# Reshaping a helical minibinder against arsenate reductase

The starting design is a 93-residue minibinder that rests its first and fourth helices against a mostly helical patch of an archaeal arsenate reductase (ARSC1, arsC).

Target sequence: MKLYHNPRCSKSRQTLDLVNNESPEIVLYLKNPLSKQQIKDLITRLKDPISELIRWGDKEAPNKPEHIDSGVIIDILVENPKLMQRPILDNGKVAIICRPPEKSLDLF

Starting binder: SQKRLARLGAKTKRAIITILEHLMRKFPKFKKIFRKWKNMLENAKGTARAYRKVFKKVKKEILKFMKTEAKGYKVVNRLLRMILRHIDSWLRQ

The two are predicted to dock like this:
């Protein structure tokens, strides 16, 4: 089980505090960015709409396109990992965006 | 050391309350007992001594509930075991 974590994000810290005793692998995706293939694989497991994987409200985000497929998501995240929504909990079959943090409890 | 234990206790309390609130939403049948435990935690003073007392009491009640009213409720018991791990992690400090 993996937690995609940003220590500077309050919801990411709250989720970590909630699930840390379950010993998830902590993925610091800003320090060690996901590969193109890892992003592709994450998208296939995501239960949330794939457009939600991008932080469209960030000042560095491109304008949200009318049509969003996995290719658009991958291109954005390869270029700027900071734009990935967090936290994400991934059990290897299903991944969820933990906003609010208690959503993480659905994967246990 | 006592200040650190109290800070960790507050964090542990917040995690447990979050799980209890989730349990209340998903299992309204058991809402009264989950709310009771939440209220016990909220009423505890913010000291290590108070947290130790309330965590031990809540743990004892959870274990009894798991063996009785929650018997056979897989999701409830899985989430209650998460609570017990939070409590046990703090008590080992």
């Amino acid at each position: 089980m993996k937690l995609y974590h940003n220590p500077r994000c309050s919801k990411s810290r709250q989720t970590l505090d909630l699930v840390n005793n379950e010993s998830p692998e902590i993925v610091l995706y800003l320090k060690n960015p996901l590969s193109k293939q890892q992003i592709k694989d994450l998208i296939t497991r995501l239960k949330d709409p794939i457009s939600e994987l991008i932080r469209w409200g960030d000042k560095e985000a491109p304008n949200k396109p009318e049509h969003i497929d996995s290719g658009v998501i991958i291109d954005i995240l390869v270029e700027n990992p900071k734009l990935m929504q967090r936290p994400i909990l991934d059990n290897g079959k299903v991944a969820i965006i933990c906003r609010p943090p208690e959503k993480s409890l659905d994967l246990f | 050391s006592q200040k650190r234990l109290a800070r960790l206790g507050a964090k542990t309390k917040r995690a447990i309350i979050t799980i209890l609130e989730h349990l209340m939403r998903k299992f309204p049948k058991f809402k009264k007992i989950f709310r009771k435990w939440k209220n016990m935690l909220e009423n505890a003073k913010g000291t290590a001594r108070a947290y130790r007392k309330v965590f031990k009491k809540v743990k004892k009640e959870i274990l009894k509930f798991m063996k009785t009213e929650a018997k056979g409720y897989k999701v409830v018991n899985r989430l209650l075991r998460m609570i017990l791990r939070h409590i046990d992690s703090w008590l080992r400090q």

All structures and shifts in binding described here come from computation, not from measurement.

The target offers a hydrophobic patch of L18, L105 and F108, bordered by N21 and the acidic D17, E22, E102 and D106. Binder T18, I19, H22, L79 and M82 cover the patch, while R78 and H86 add hydrogen bonds to the target's backbone. Salt bridges link binder K11, R25, K26 and R85 to target D17, E102, D106 and E22, respectively. This design is the first running best.

## The acidic rim and the patch it surrounds

The first variant pairs H22→Y with R85→E and ranks about level with the start, which stays the running best. Tyrosine takes over the histidine's contact with target L105 and its hydrogen bond to D106. Glutamate cannot form a salt bridge with target E22 and lies against N21 instead. The bridges from binder R25 and K26 also vanish, so these charge pairs may be dispensable, or the tyrosine may offset their loss.

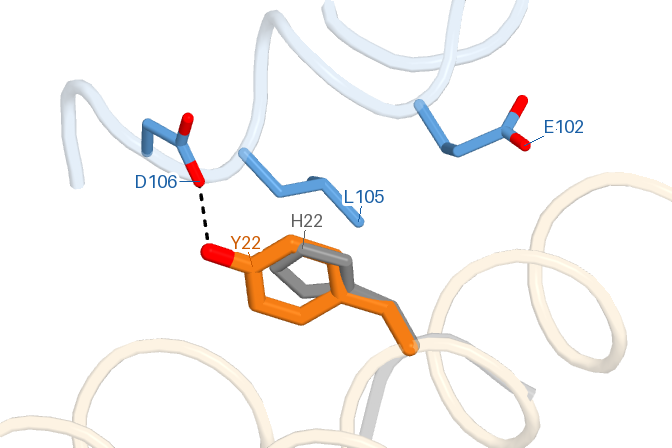
H22→Y, with the old side chain in gray, the new one in orange and target E102, L105 and D106 in blue. Dashes in these pictures mark polar contacts in a single prediction; only those that persist from model to model count as bonds in the text.

K11→H with M82→V ranks far worse. Histidine loses the salt bridge to target D17 and only grazes that residue. Where methionine spans target E22, L105 and F108, the short valine just brushes L18 and E22, and binder I19 loses target L18. Both replacements probably lack reach.

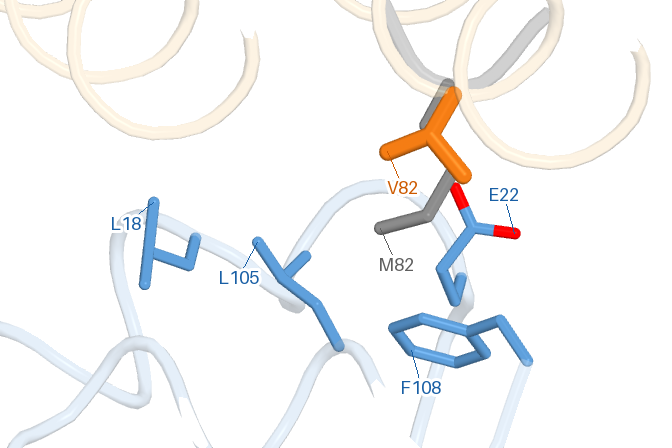
M82→V among target L18, E22, L105 and F108.

Combining I19→A and H22→A is predicted to impair binding severely. In the running best, I19 touches target L18 and L105, while H22 meets L105 and hydrogen-bonds to D106. The variant cannot be placed reliably on the target, plausibly because alanines leave those leucines poorly covered.

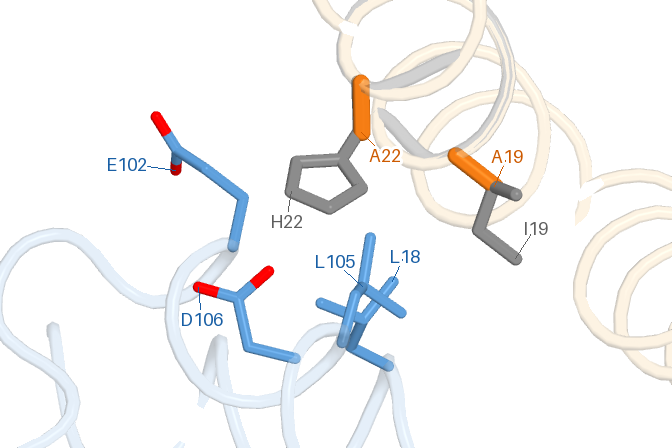
I19→A and H22→A, overlaid on the earlier design's pose, with target L18, E102, L105 and D106.

K26→R together with R78→Q comes out far behind in the prediction. Originally, K26 pairs with target D106, and R78 lies against target F108 while bonding to its backbone. Arginine preserves the charge at 26, whereas glutamine at 78 is shorter and neutral. That makes the second edit the likelier cause, though there is no dependable pose to check.

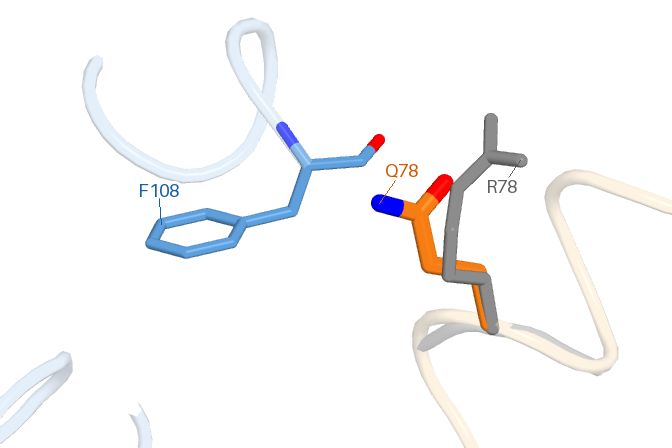
R78→Q beside target F108, superimposed on the earlier design's pose.

A variant carrying I19→V and H86→S ranks worse. Valine still reaches target L105 but no longer L18. Serine keeps the hydrogen bond to target N21, yet gives up the histidine's contact with L18 and the bond to its backbone. Both helices thus loosen their hold on the same leucine, which suggests that covering it matters.

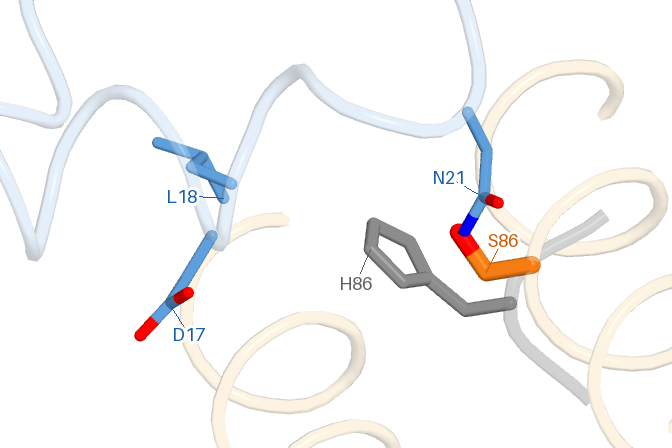
H86→S near target D17, L18 and N21.

K11→Q plus M82→F is expected to hurt badly. Glutamine lacks the charge that pairs with target D17, and a rigid ring may not fit where flexible methionine threads among target E22, L105 and F108. The variant's placement is uncertain, so both explanations remain inferences.

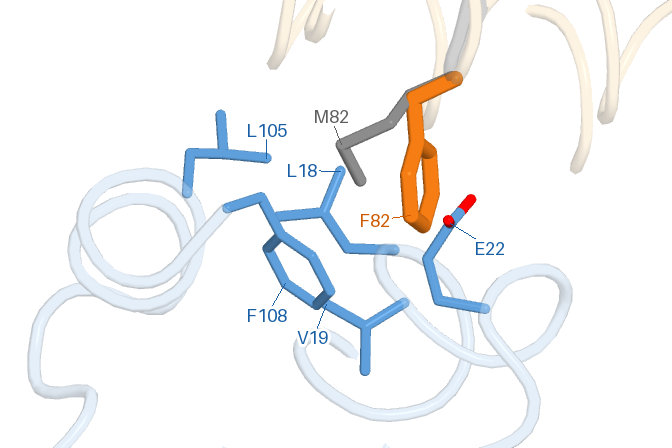
M82→F, laid onto the earlier design's pose, with target L18, V19, E22, L105 and F108.

With R78→Y and R85→N, the design ranks far worse. The edits remove the arginines that hold the backbone of target F108 and the carboxylate of E22, and no trustworthy complex emerges. Helix 4 may need long, positive hydrogen-bond donors against this acidic surface.

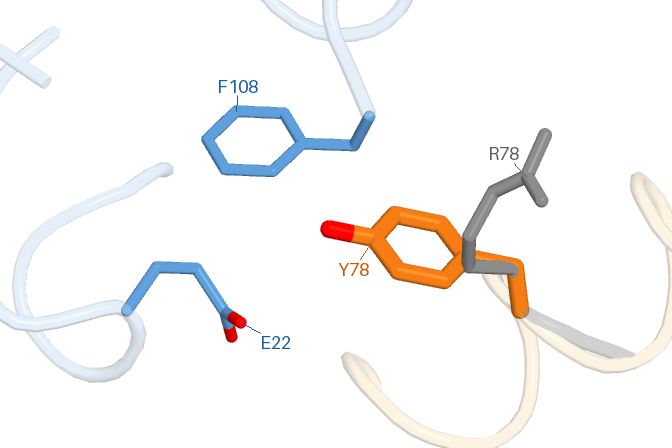
R78→Y with target E22 and F108, shown on the earlier design's pose.

## Helix 1 and its neighboring helices

H22→Y returns alongside V58→I, and the variant ranks better, becoming the running best. Y22 again contacts target L105 and hydrogen-bonds to D106, and again the salt bridges from binder R25 and K26 drop away. Position 58, in helix 3, has no lasting target contact before or after. The larger ring might cover the patch more fully, or isoleucine might firm up the fold, but the contacts do not explain the gain. Both edits are carried forward.

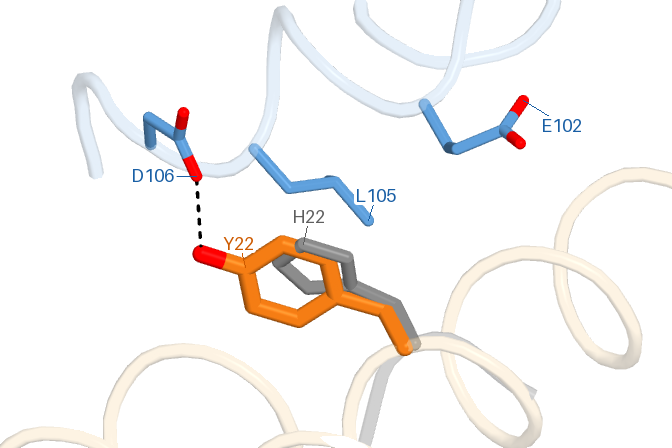
H22→Y facing target E102, L105 and D106.

On this background, T18→M with M82→L is predicted to be highly damaging. Binder T18, which now touches target L18 and E102, gives way to a methionine touching L18 and P101. Leucine at 82 keeps target E22 and F108 but loses L105. Valine, phenylalanine and leucine at 82 have all accompanied large setbacks, hinting that methionine's unbranched reach suits the site, although each came with a second edit.

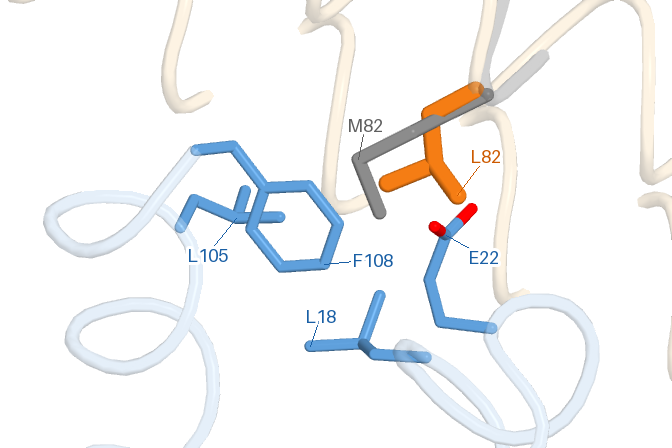
M82→L amid target L18, E22, L105 and F108.

The pairing of K11→R and R85→Y falls far behind in the prediction. Arginine retains the salt bridge to target D17 without lysine's close packing. Tyrosine trades the bridge to target E22 for contact with N21. Binder M82 also shifts from target E22 to N21, and binder H86 loses its hydrogen bond there, so the bulky ring may be disturbing its neighbors.

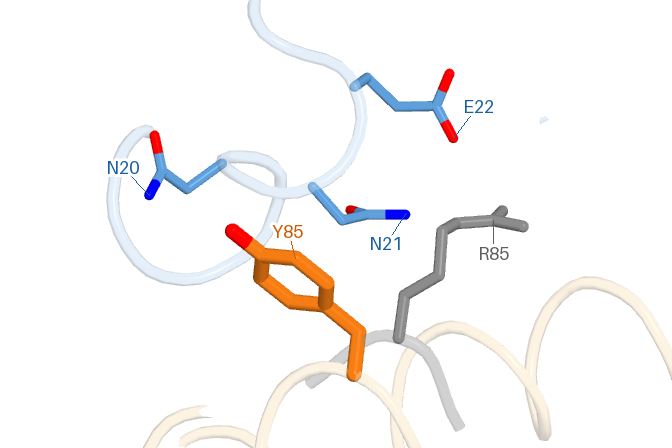
R85→Y next to target N20, N21 and E22.

A15→D and I19→T together rank far worse. Binder A15 and I19 both touch target L18 in the running best, and I19 also reaches L105. The variant has no well-defined binding position. Burying charged or polar groups against leucines is generally costly, and the new aspartate may also be repelled by target D17.

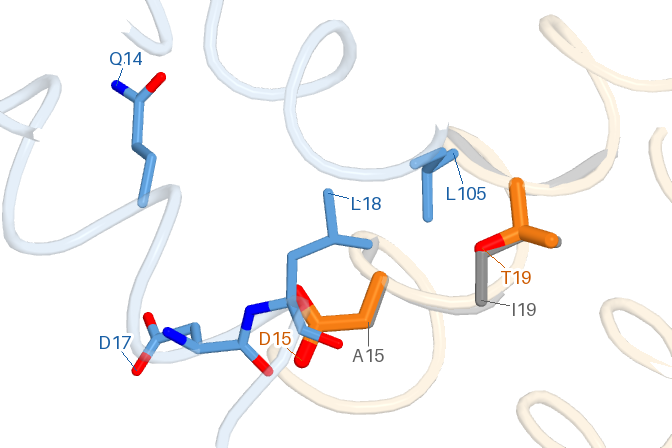
A15→D and I19→T, overlaid on the earlier design's pose, with target Q14, D17, L18 and L105.

Introducing Y22→I and L79→I is expected to weaken binding greatly. Both original side chains contact target L105, and the tyrosine also hydrogen-bonds to D106, which an isoleucine side chain cannot do. That loss could matter, but the modelled complex is too uncertain to reveal the new contacts.

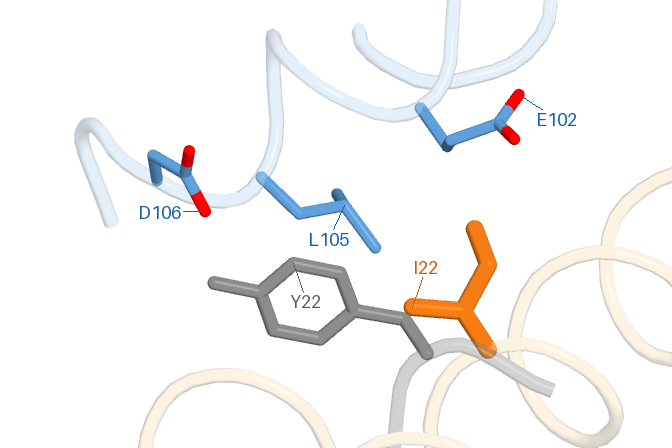
Y22→I with target E102, L105 and D106.

I19→Y combined with R25→Y also ranks far worse. Binder R25 only skims target E102 in the running best, so it has little contact to lose. I19 sits against target L18 and L105, where tyrosine may be too bulky, though no reliable pose is available to confirm this.

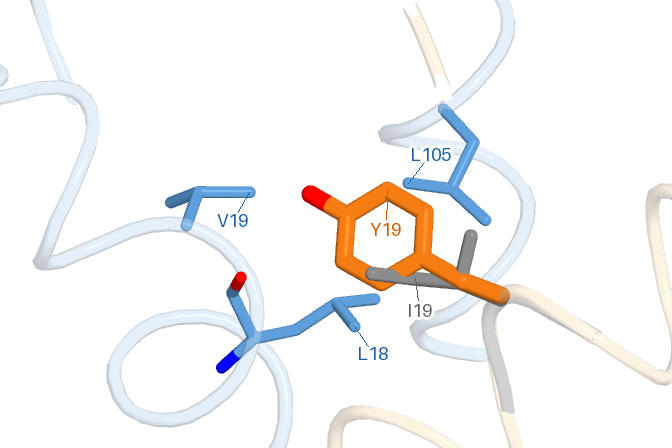
I19→Y near target L18, V19 and L105, superimposed on the earlier design's pose.

## Helix 4 and the surface around target L105 and F108

K26→R with L79→K is predicted to be tolerated, leaving the running best unchanged. Arginine turns a glancing contact with target D106 into a salt bridge. Lysine keeps the leucine's contact with target L105 and adds hydrogen bonds to the backbone of L105 and F108, while binder K11 loses its packing against target D17. The new bonds may merely repay the cost of taking charged groups out of water. This tolerance of R26 also fits the earlier suspicion of R78→Q.

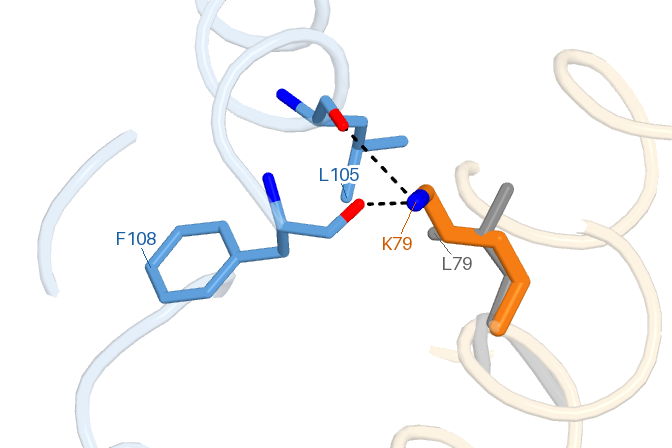
L79→K beside target L105 and F108.

The variant with L79→V and H86→F comes out far behind in the prediction. Valine loses target L105 and finds no steady replacement. Phenylalanine touches target L18 and N21 but cannot make the histidine's hydrogen bonds to either. As with serine at 86, the bond to the backbone of target L18 is gone, a possible common cause.

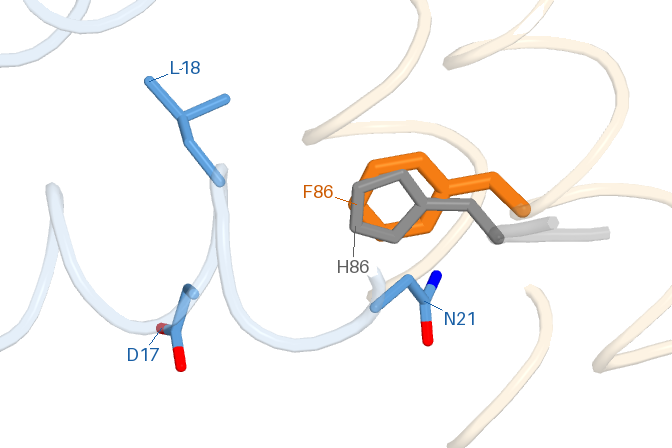
H86→F alongside target D17, L18 and N21.

L79→I plus S89→Q ranks about the same as the running best and is not kept. Position 79 switches from target L105 to F108, and glutamine rests against target N21 where serine makes a hydrogen bond. Binder R25 regains its bridge to target E102 and binder R85 adds packing against target E22, but binder I19 loses target L18. These changes appear to balance. Since isoleucine at 79 is tolerated here, Y22→I is the more probable cause of their earlier joint setback.

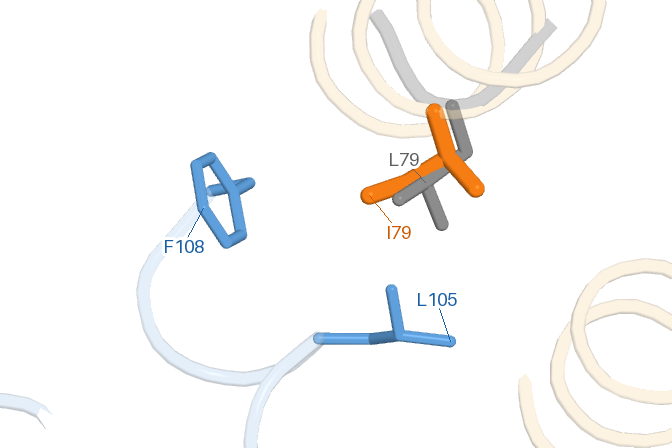
L79→I with target L105 and F108.

F27→A with L79→H comes out ahead in the prediction and becomes the running best. Histidine keeps the leucine's contact with target L105, hydrogen-bonds to its backbone and also reaches F108. Binder Y22 gains packing against target D106. A ring offering both surface and a donor seems well suited to this spot. Still, F27→A may contribute indirectly, even though that loop position makes no steady target contact in either form.

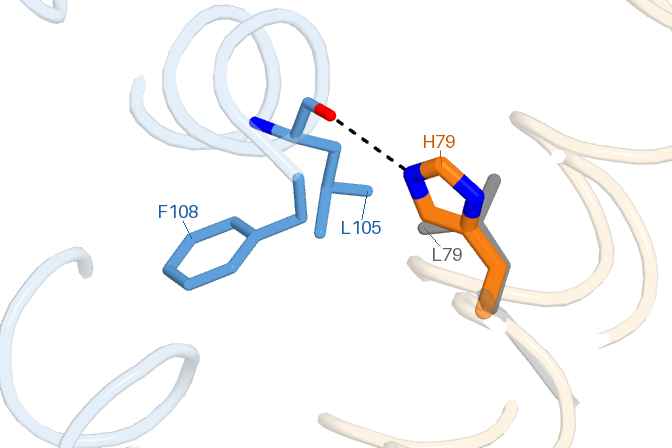
L79→H next to target L105 and F108.

## The whole interface

The overall best design carries H22→Y, F27→A, V58→I and L79→H. It ranks far better than the start, and its interface is predicted with confidence.

Final binder: SQKRLARLGAKTKRAIITILEYLMRKAPKFKKIFRKWKNMLENAKGTARAYRKVFKKIKKEILKFMKTEAKGYKVVNRHLRMILRHIDSWLRQ

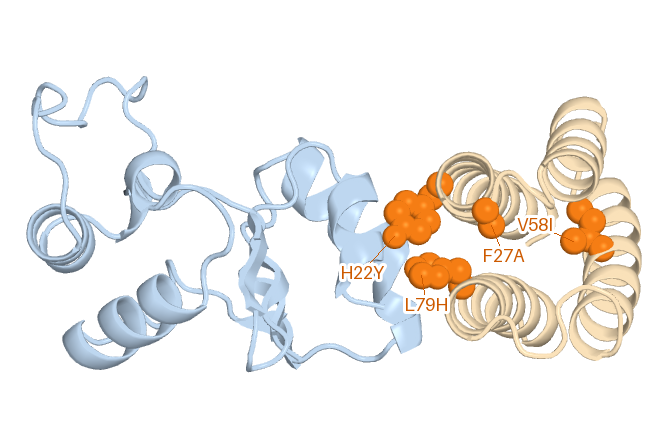
The final complex, with the target in pale blue, the binder in pale orange and side chains that differ from the start as orange spheres.

Because the edits come in pairs, preferences at single positions are inferred. The predictions chiefly favor close coverage of target L18, L105 and F108. On the binder, that means isoleucine at 19, flexible methionine at 82, and an aromatic ring at 22 that can hydrogen-bond to target D106.

They also favor side chains that combine packing with a hydrogen bond to the target's backbone: binder R78 at target F108, H79 at L105 and H86 at L18. Around the edge, binder R85 and S89 supply polar partners for target E22 and N21, whereas the salt bridges from binder positions 25 and 26 appear optional.

The predictions disfavor shrinking the central side chains, placing bulky rings at binder positions 19, 82 or 85, making 15 and 19 polar, and giving up the backbone hydrogen bonds from 78 and 86.